The target was nucleoside 2-deoxyribosyltransferase from Rhodospirillales. The site was a mostly helical surface with adjoining loops, where nonpolar side chains lay among charged ones. Structures and outcomes were computed, not measured, so every statement here about binding is a prediction.

Target sequence: MTIIYIAGPISGLPDGNKPAFDHAQDMLTKAGHIVMSPHSLPFGMPESSYMDICLAMVRACERVVLLKGWENSLGVAAEQALAHKLGKTVGVIHFDHITDPADLVELAA

Starting design, a 77-residue minibinder: QSEYERQLRNATSLDELKRLMKAMGGNMNAALLRVAQKRMRELSDDPDDVDLTIAAVAYGMKTGDPDFDIDEFIRRQ

Here is the predicted structure of the unmutated complex.
């Protein structure tokens, strides 16, 4: 059981990339992890309010999971940099290839 | 884009790297910022300061606030 923040691209994507975030959250939750996601936040906040809350989630998590497309996101760049500074585990998971939540029970360090 | 990446990867000092980033200005994006971060870590005596600096720059670029204070952001972290 790990406290996880899901980081990935949102801006400029259909529905804010919600399907990718929802799938990741569903799989990780079914694997027994506690999951935080930017998509749990209220709609309509300024970018600074949104970023401030997401960075607080990074501080609160044990692990940051990076979604496909993370390389081109400024939000993820900020989150990943803070996570590195704080010694959080950061890693990419390709949920496209995940069919069984049991494969996510143990996460690589 | 690939020329900017090459310049960042091959910078030999933090001062050169900072000059390159300033010269890129509005052409800087998330991918280039990550290349810069990796190189800053290779050149810096204090990698944790690099990470805070990159977080502040990315946050400022994402939020677009012309009055954004990078040093104040870093102090709050």
């Amino acid at each position: 059981m790990t406290i996880i923040y899901i980081a990935g691209p949102i801006s400029g994507l259909p529905d804010g990339n919600k399907p990718a975030f929802d799938h990741a959250q569903d799989m990780l939750t079914k694997a027994g992890h506690i999951v935080m996601s930017p998509h749990s936040l209220p709609f309509g906040m300024p970018e600074s309010s949104y970023m401030d809350i997401c960075l607080a989630m990074v501080r609160a998590c044990e692990r940051v999971v990076l979604l496909k497309g993370w390389e081109n996101s400024l939000g993820v760049a900020a989150e990943q940099a803070l996570a590195h500074k704080l010694g959080k585990t950061v890693g990419v998971i390709h949920f496209d290839h995940i069919t069984d939540p049991a494969d996510l029970v143990e996460l690589a360090a | 884009q690939s020329e900017y990446e090459r310049q960042l990867r091959n910078a030999t000092s933090l001062d050169e790297l900072k000059r390159l980033m300033k010269a890129m200005g509005g052409n800087m994006n998330a991918a280039l910022l990550r290349v810069a971060q990796k190189r800053m870590r290779e050149l810096s005596d204090d990698p944790d300061d690099v990470d805070l600096t990159i977080a502040a720059v990315a946050y400022g670029m994402k939020t677009g606030d012309p009055d954004f204070d990078i040093d104040e952001f870093i102090r709050r972290q």

In the starting model, binder helix 4 lay across the target from E47 to K85, and helix 3 met the target's loop from W70 to S73. Each mutant carried one mutation in the binder and was compared with the running best, initially the starting design.

A30P, in helix 3, was predicted to be harmful. The alanine had rested against target N72, S73 and L74. Proline lost S73, and binder R34 lost its hydrogen bond to the W70 backbone and its packing against W70 and E71. The rigid proline ring may have fitted poorly where this helix met the target loop.

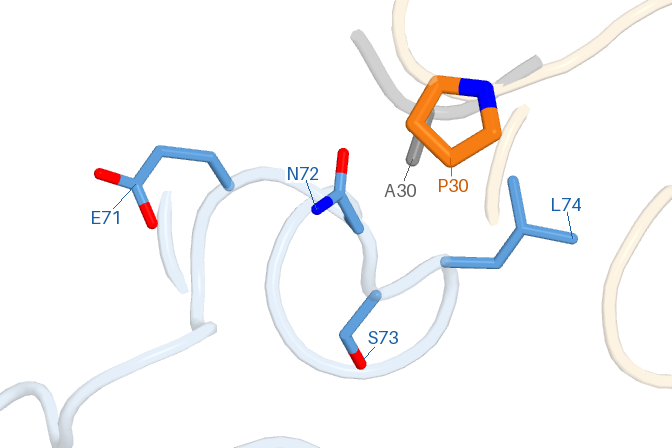
A30P beside target E71, N72, S73 and L74, with the old side chain in gray, the new one in orange and target residues in blue. Dashes in these pictures mark polar contacts in a single prediction; some don't hold up in repeat predictions, and the text doesn't count them.

Y59Q, in helix 4, was predicted to be severely damaging. The tyrosine had lain against target S48, M51, D52 and L55 while hydrogen bonding to D52. The mutant yielded no reliable bound model, so its contacts could not be read. Glutamine can form hydrogen bonds but lacks a broad ring to cover methionine and leucine, which may explain the result.

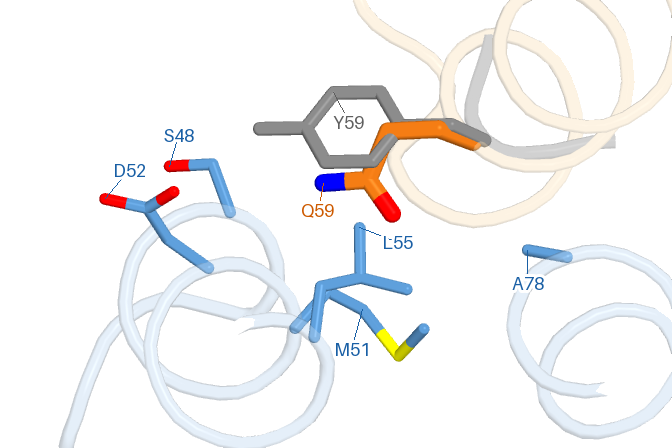
Y59Q with target S48, M51, D52, L55 and A78.

R76D, in helix 5, was predicted to be tolerated. The arginine had only grazed target R59, and the aspartate made no lasting contact with the target. Binder Q77 lost a hydrogen bond to R59, apparently at little cost. The starting design remained the running best.

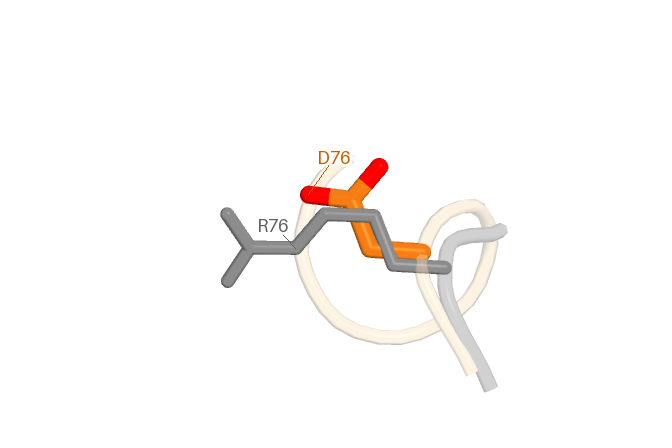
R76D, with no target residue near enough to be shown.

For Y59R, the predicted effect was strongly negative. Arginine still lay against target S48 and M51 and replaced the hydrogen bond to D52 with a salt bridge, but it lost target L55. Complementary charge seemed a poor substitute for an aromatic ring over this partly nonpolar patch.

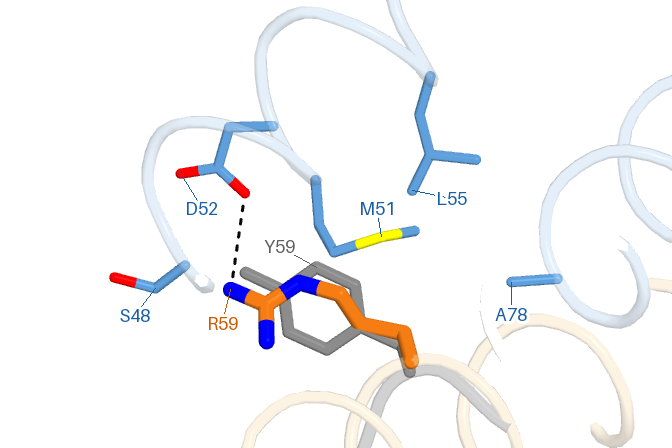
Y59R among target S48, M51, D52, L55 and A78.

I54V, in helix 4, was predicted to be advantageous. Both side chains rested on target A81, and with valine present, binder D51 gained a hydrogen bond to target H84. Removing one carbon may have let this part of the helix settle more favorably against the target. This mutant became the running best.

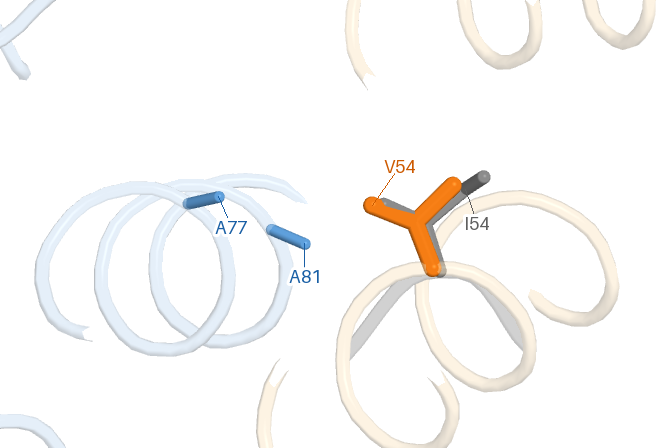
I54V facing target A77 and A81.

N29Q, in the loop before helix 3, was predicted to be very harmful. Both residues only brushed target L74, so the contacts did not explain the outcome. Asparagine often caps the start of a helix, which the longer glutamine does less well, but such a role here was conjecture.

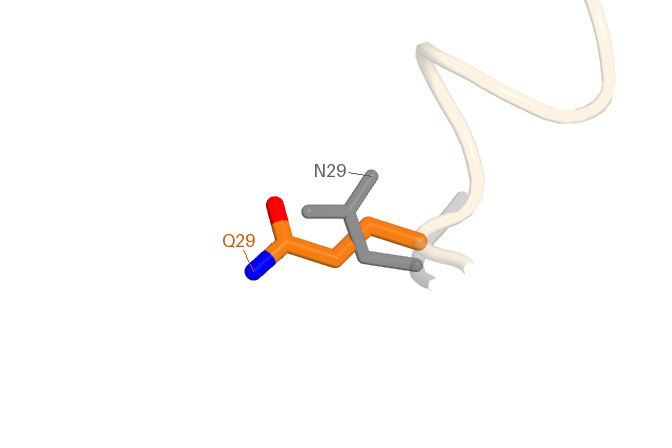
N29Q, with no target residue within drawing range.

The predicted effect of A55L, in helix 4, was positive. The alanine had scarcely reached target A78, A81 and L82, whereas leucine packed against target L55, A78 and L82. Binder F73 lost its own contact with target L55. The larger side chain probably filled a hydrophobic space that alanine had left open. The running best now carried I54V and A55L.

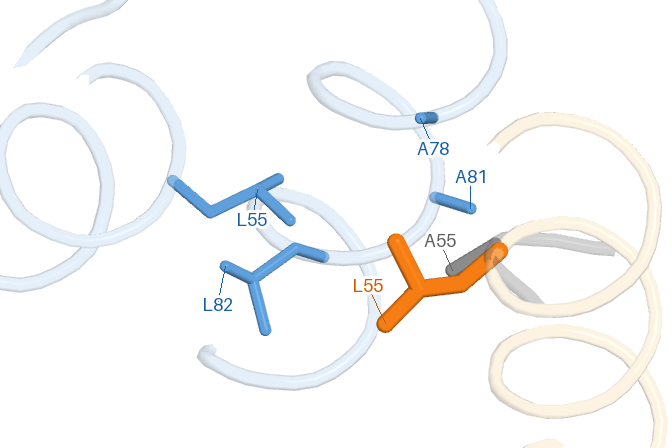
A55L with target L55, A78, A81 and L82.

K62E, further along helix 4, was predicted to be harmless. The lysine had hydrogen bonded to target S11 and lain against M51. Glutamate lost that bond and brought its negative charge near target E47, but it packed against E47, M51 and L74. The added packing may have offset the less favorable polar chemistry. With no clear gain, the lysine was kept.

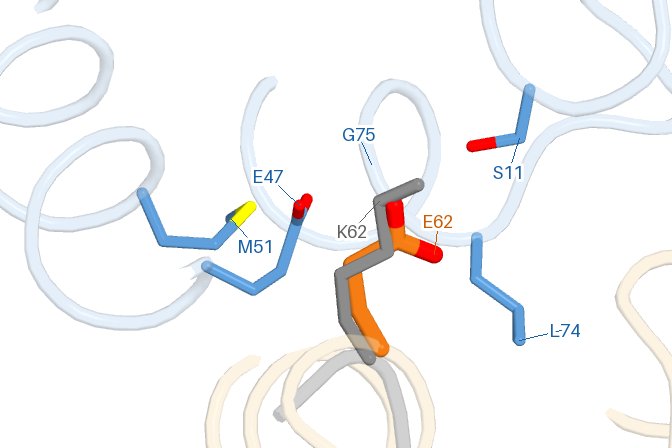
K62E amid target S11, E47, M51, L74 and G75.

R34Y, in helix 3, was predicted to be damaging. The arginine had hydrogen bonded to target Q80 and to the backbone of W70 and E71, while packing against W70, E71 and A77. Tyrosine preserved the packing but none of the hydrogen bonds. A stiff ring was probably less able than a flexible polar side chain to satisfy the loop's exposed backbone.

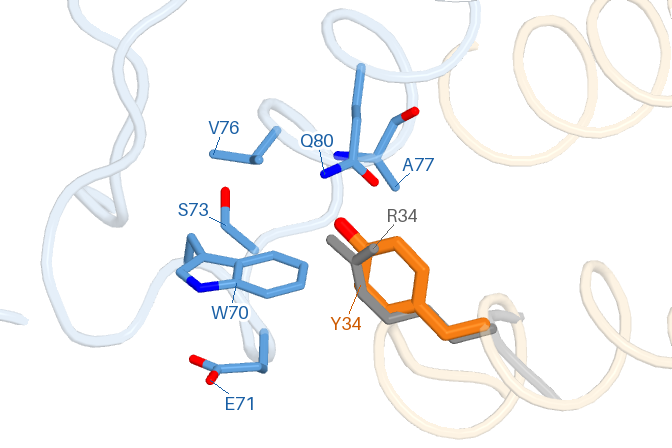
R34Y beside target W70, E71, S73, V76, A77 and Q80.

A58N, in helix 4, had a strongly negative predicted effect. The alanine had sat against target A78, and asparagine touched both A78 and M51. Despite the extra contact, a larger, polar group probably suited this close, nonpolar approach between helices poorly.

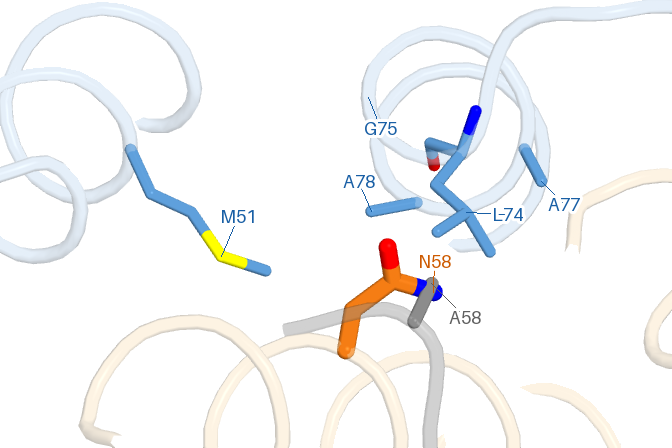
A58N facing target M51, L74, G75, A77 and A78.

A58Y was predicted to be highly damaging. Tyrosine reached beyond target A78 to M51, L74 and G75, and binder L33 gained contact with L74. However, binder D48 lost target K85, binder K62 lost its hydrogen bond to S11, and binder T63 lost S48. These losses at both ends of helix 4 suggested that the ring had displaced the helix. Together with A58N, this pointed to room for only a small side chain.

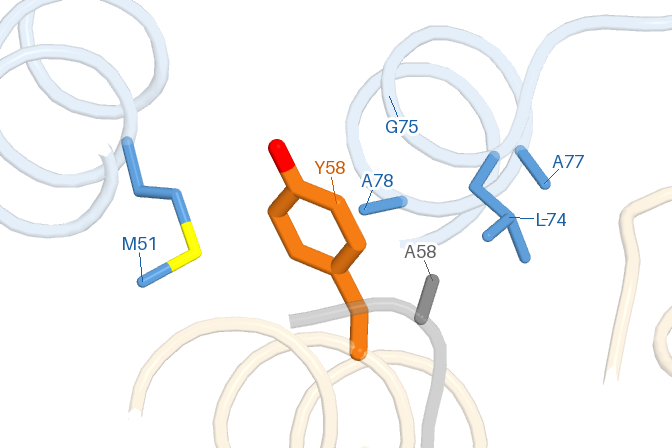
A58Y against target M51, L74, G75, A77 and A78.

A30K was predicted to be tolerated. Where alanine had touched target N72, S73 and L74, lysine lay along E71, N72, S73 and A77 and hydrogen bonded to the backbone of W70, E71 and S73. Binder R34 lost the same contacts as in A30P, so lysine may simply have taken over part of its role. Position 30 could thus accommodate a long side chain, and size was an unlikely cause of proline's penalty. The mutation was not carried forward.

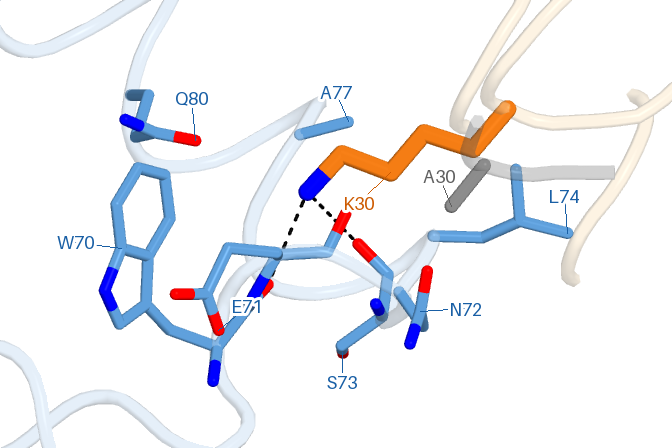
A30K with target W70, E71, N72, S73, L74, A77 and Q80.

For R34Q, the predicted effect was neutral. Glutamine retained only the hydrogen bond to the backbone of target E71, giving up the arginine's other bonds and its packing, and binder A30 lost contact with S73. Much of the arginine's network therefore appeared dispensable. Tyrosine may have fared worse because it lacked even the E71 bond, or because of its bulk. Arginine stayed in the running best.

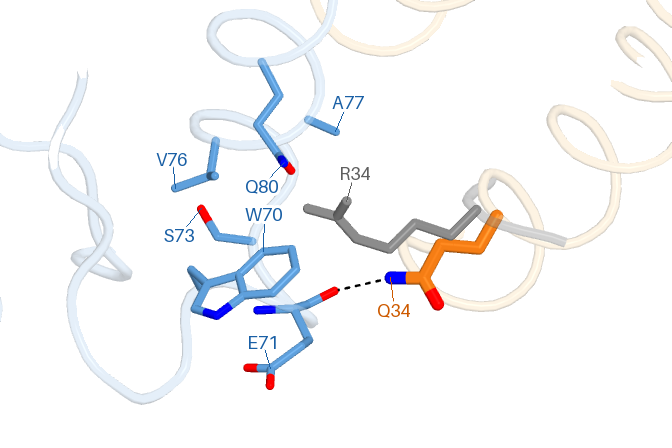
R34Q near target W70, E71, S73, V76, A77 and Q80.

R41E, later in helix 3, was predicted to be harmless. Neither residue made persistent contact with the target, and the only interface change was that binder R34 no longer rested on target A77. The charge reversal probably lay too far from the interface to matter, and it was not retained.

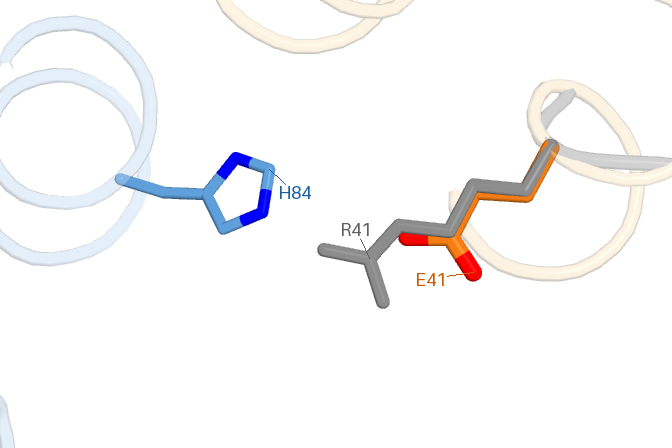
R41E with target H84.

D51E, in helix 4, left the prediction essentially unchanged. The aspartate had packed against target H84 and K85 and hydrogen bonded to H84 and the K85 backbone. The longer glutamate lost those bonds but kept the packing and added target A81. The bonds thus seemed replaceable, which cast doubt on the H84 bond as the sole reason for the gain from I54V. Aspartate was kept.

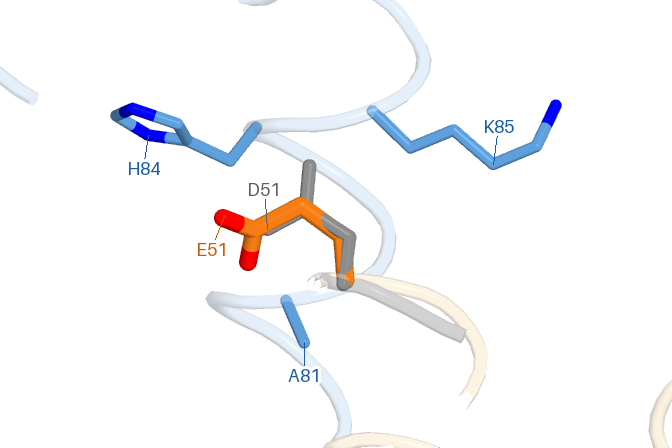
D51E beside target A81, H84 and K85.

Y59D was predicted to be severely harmful. In the running best, the tyrosine covered target M51, D52 and L55 and hydrogen bonded to D52, whereas aspartate made only glancing contact with M51. It was probably too short to cover the patch, and its charge would be expected to repel D52. Like glutamine and arginine, it lacked the aromatic ring.

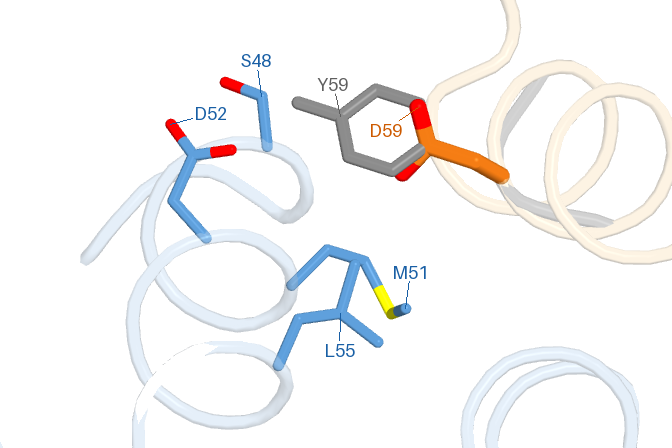
Y59D with target S48, M51, D52 and L55.

The best design overall carried I54V and A55L. It was predicted to be far better than the starting design, and its interface was modelled with confidence.

Final design: QSEYERQLRNATSLDELKRLMKAMGGNMNAALLRVAQKRMRELSDDPDDVDLTVLAVAYGMKTGDPDFDIDEFIRRQ

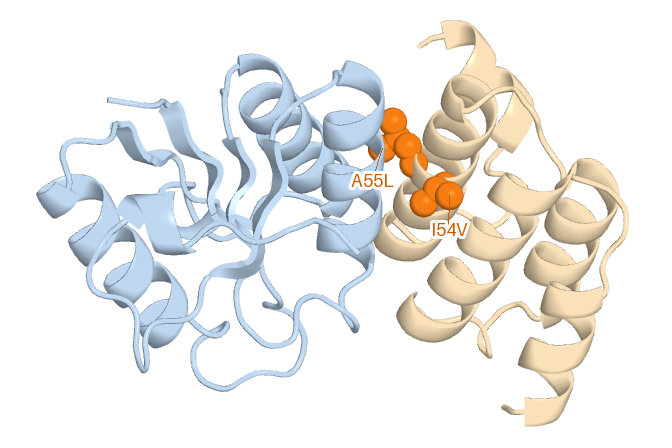
The whole final complex, with the target in pale blue, the binder in pale orange and the side chains that differ from the start as orange spheres.

Against this target, the predictions favored a closely fitted helix 4 with side chains sized to the surface beneath them. Binder position 59 was best served by tyrosine, which covered target M51 and L55 and hydrogen bonded to D52. Position 55 favored leucine over alanine, reaching target L55, A78 and L82. Position 54 favored the compact valine over isoleucine against A81, and position 58 favored alanine against A78. Near the target loop, the predictions favored keeping N29, for reasons the contacts did not reveal, with alanine or lysine at position 30 and a flexible hydrogen bond donor, arginine or glutamine, at 34.

The substitutions to avoid were glutamine or charged residues at binder position 59, larger side chains at 58, glutamine at 29, proline at 30 and tyrosine at 34. Charge reversals at 41, 62 and 76 and a longer acid at 51 made little predicted difference. Overall, the predictions rewarded well-fitted nonpolar packing along helix 4, while a new salt bridge or extra contacts did not by themselves make a better design.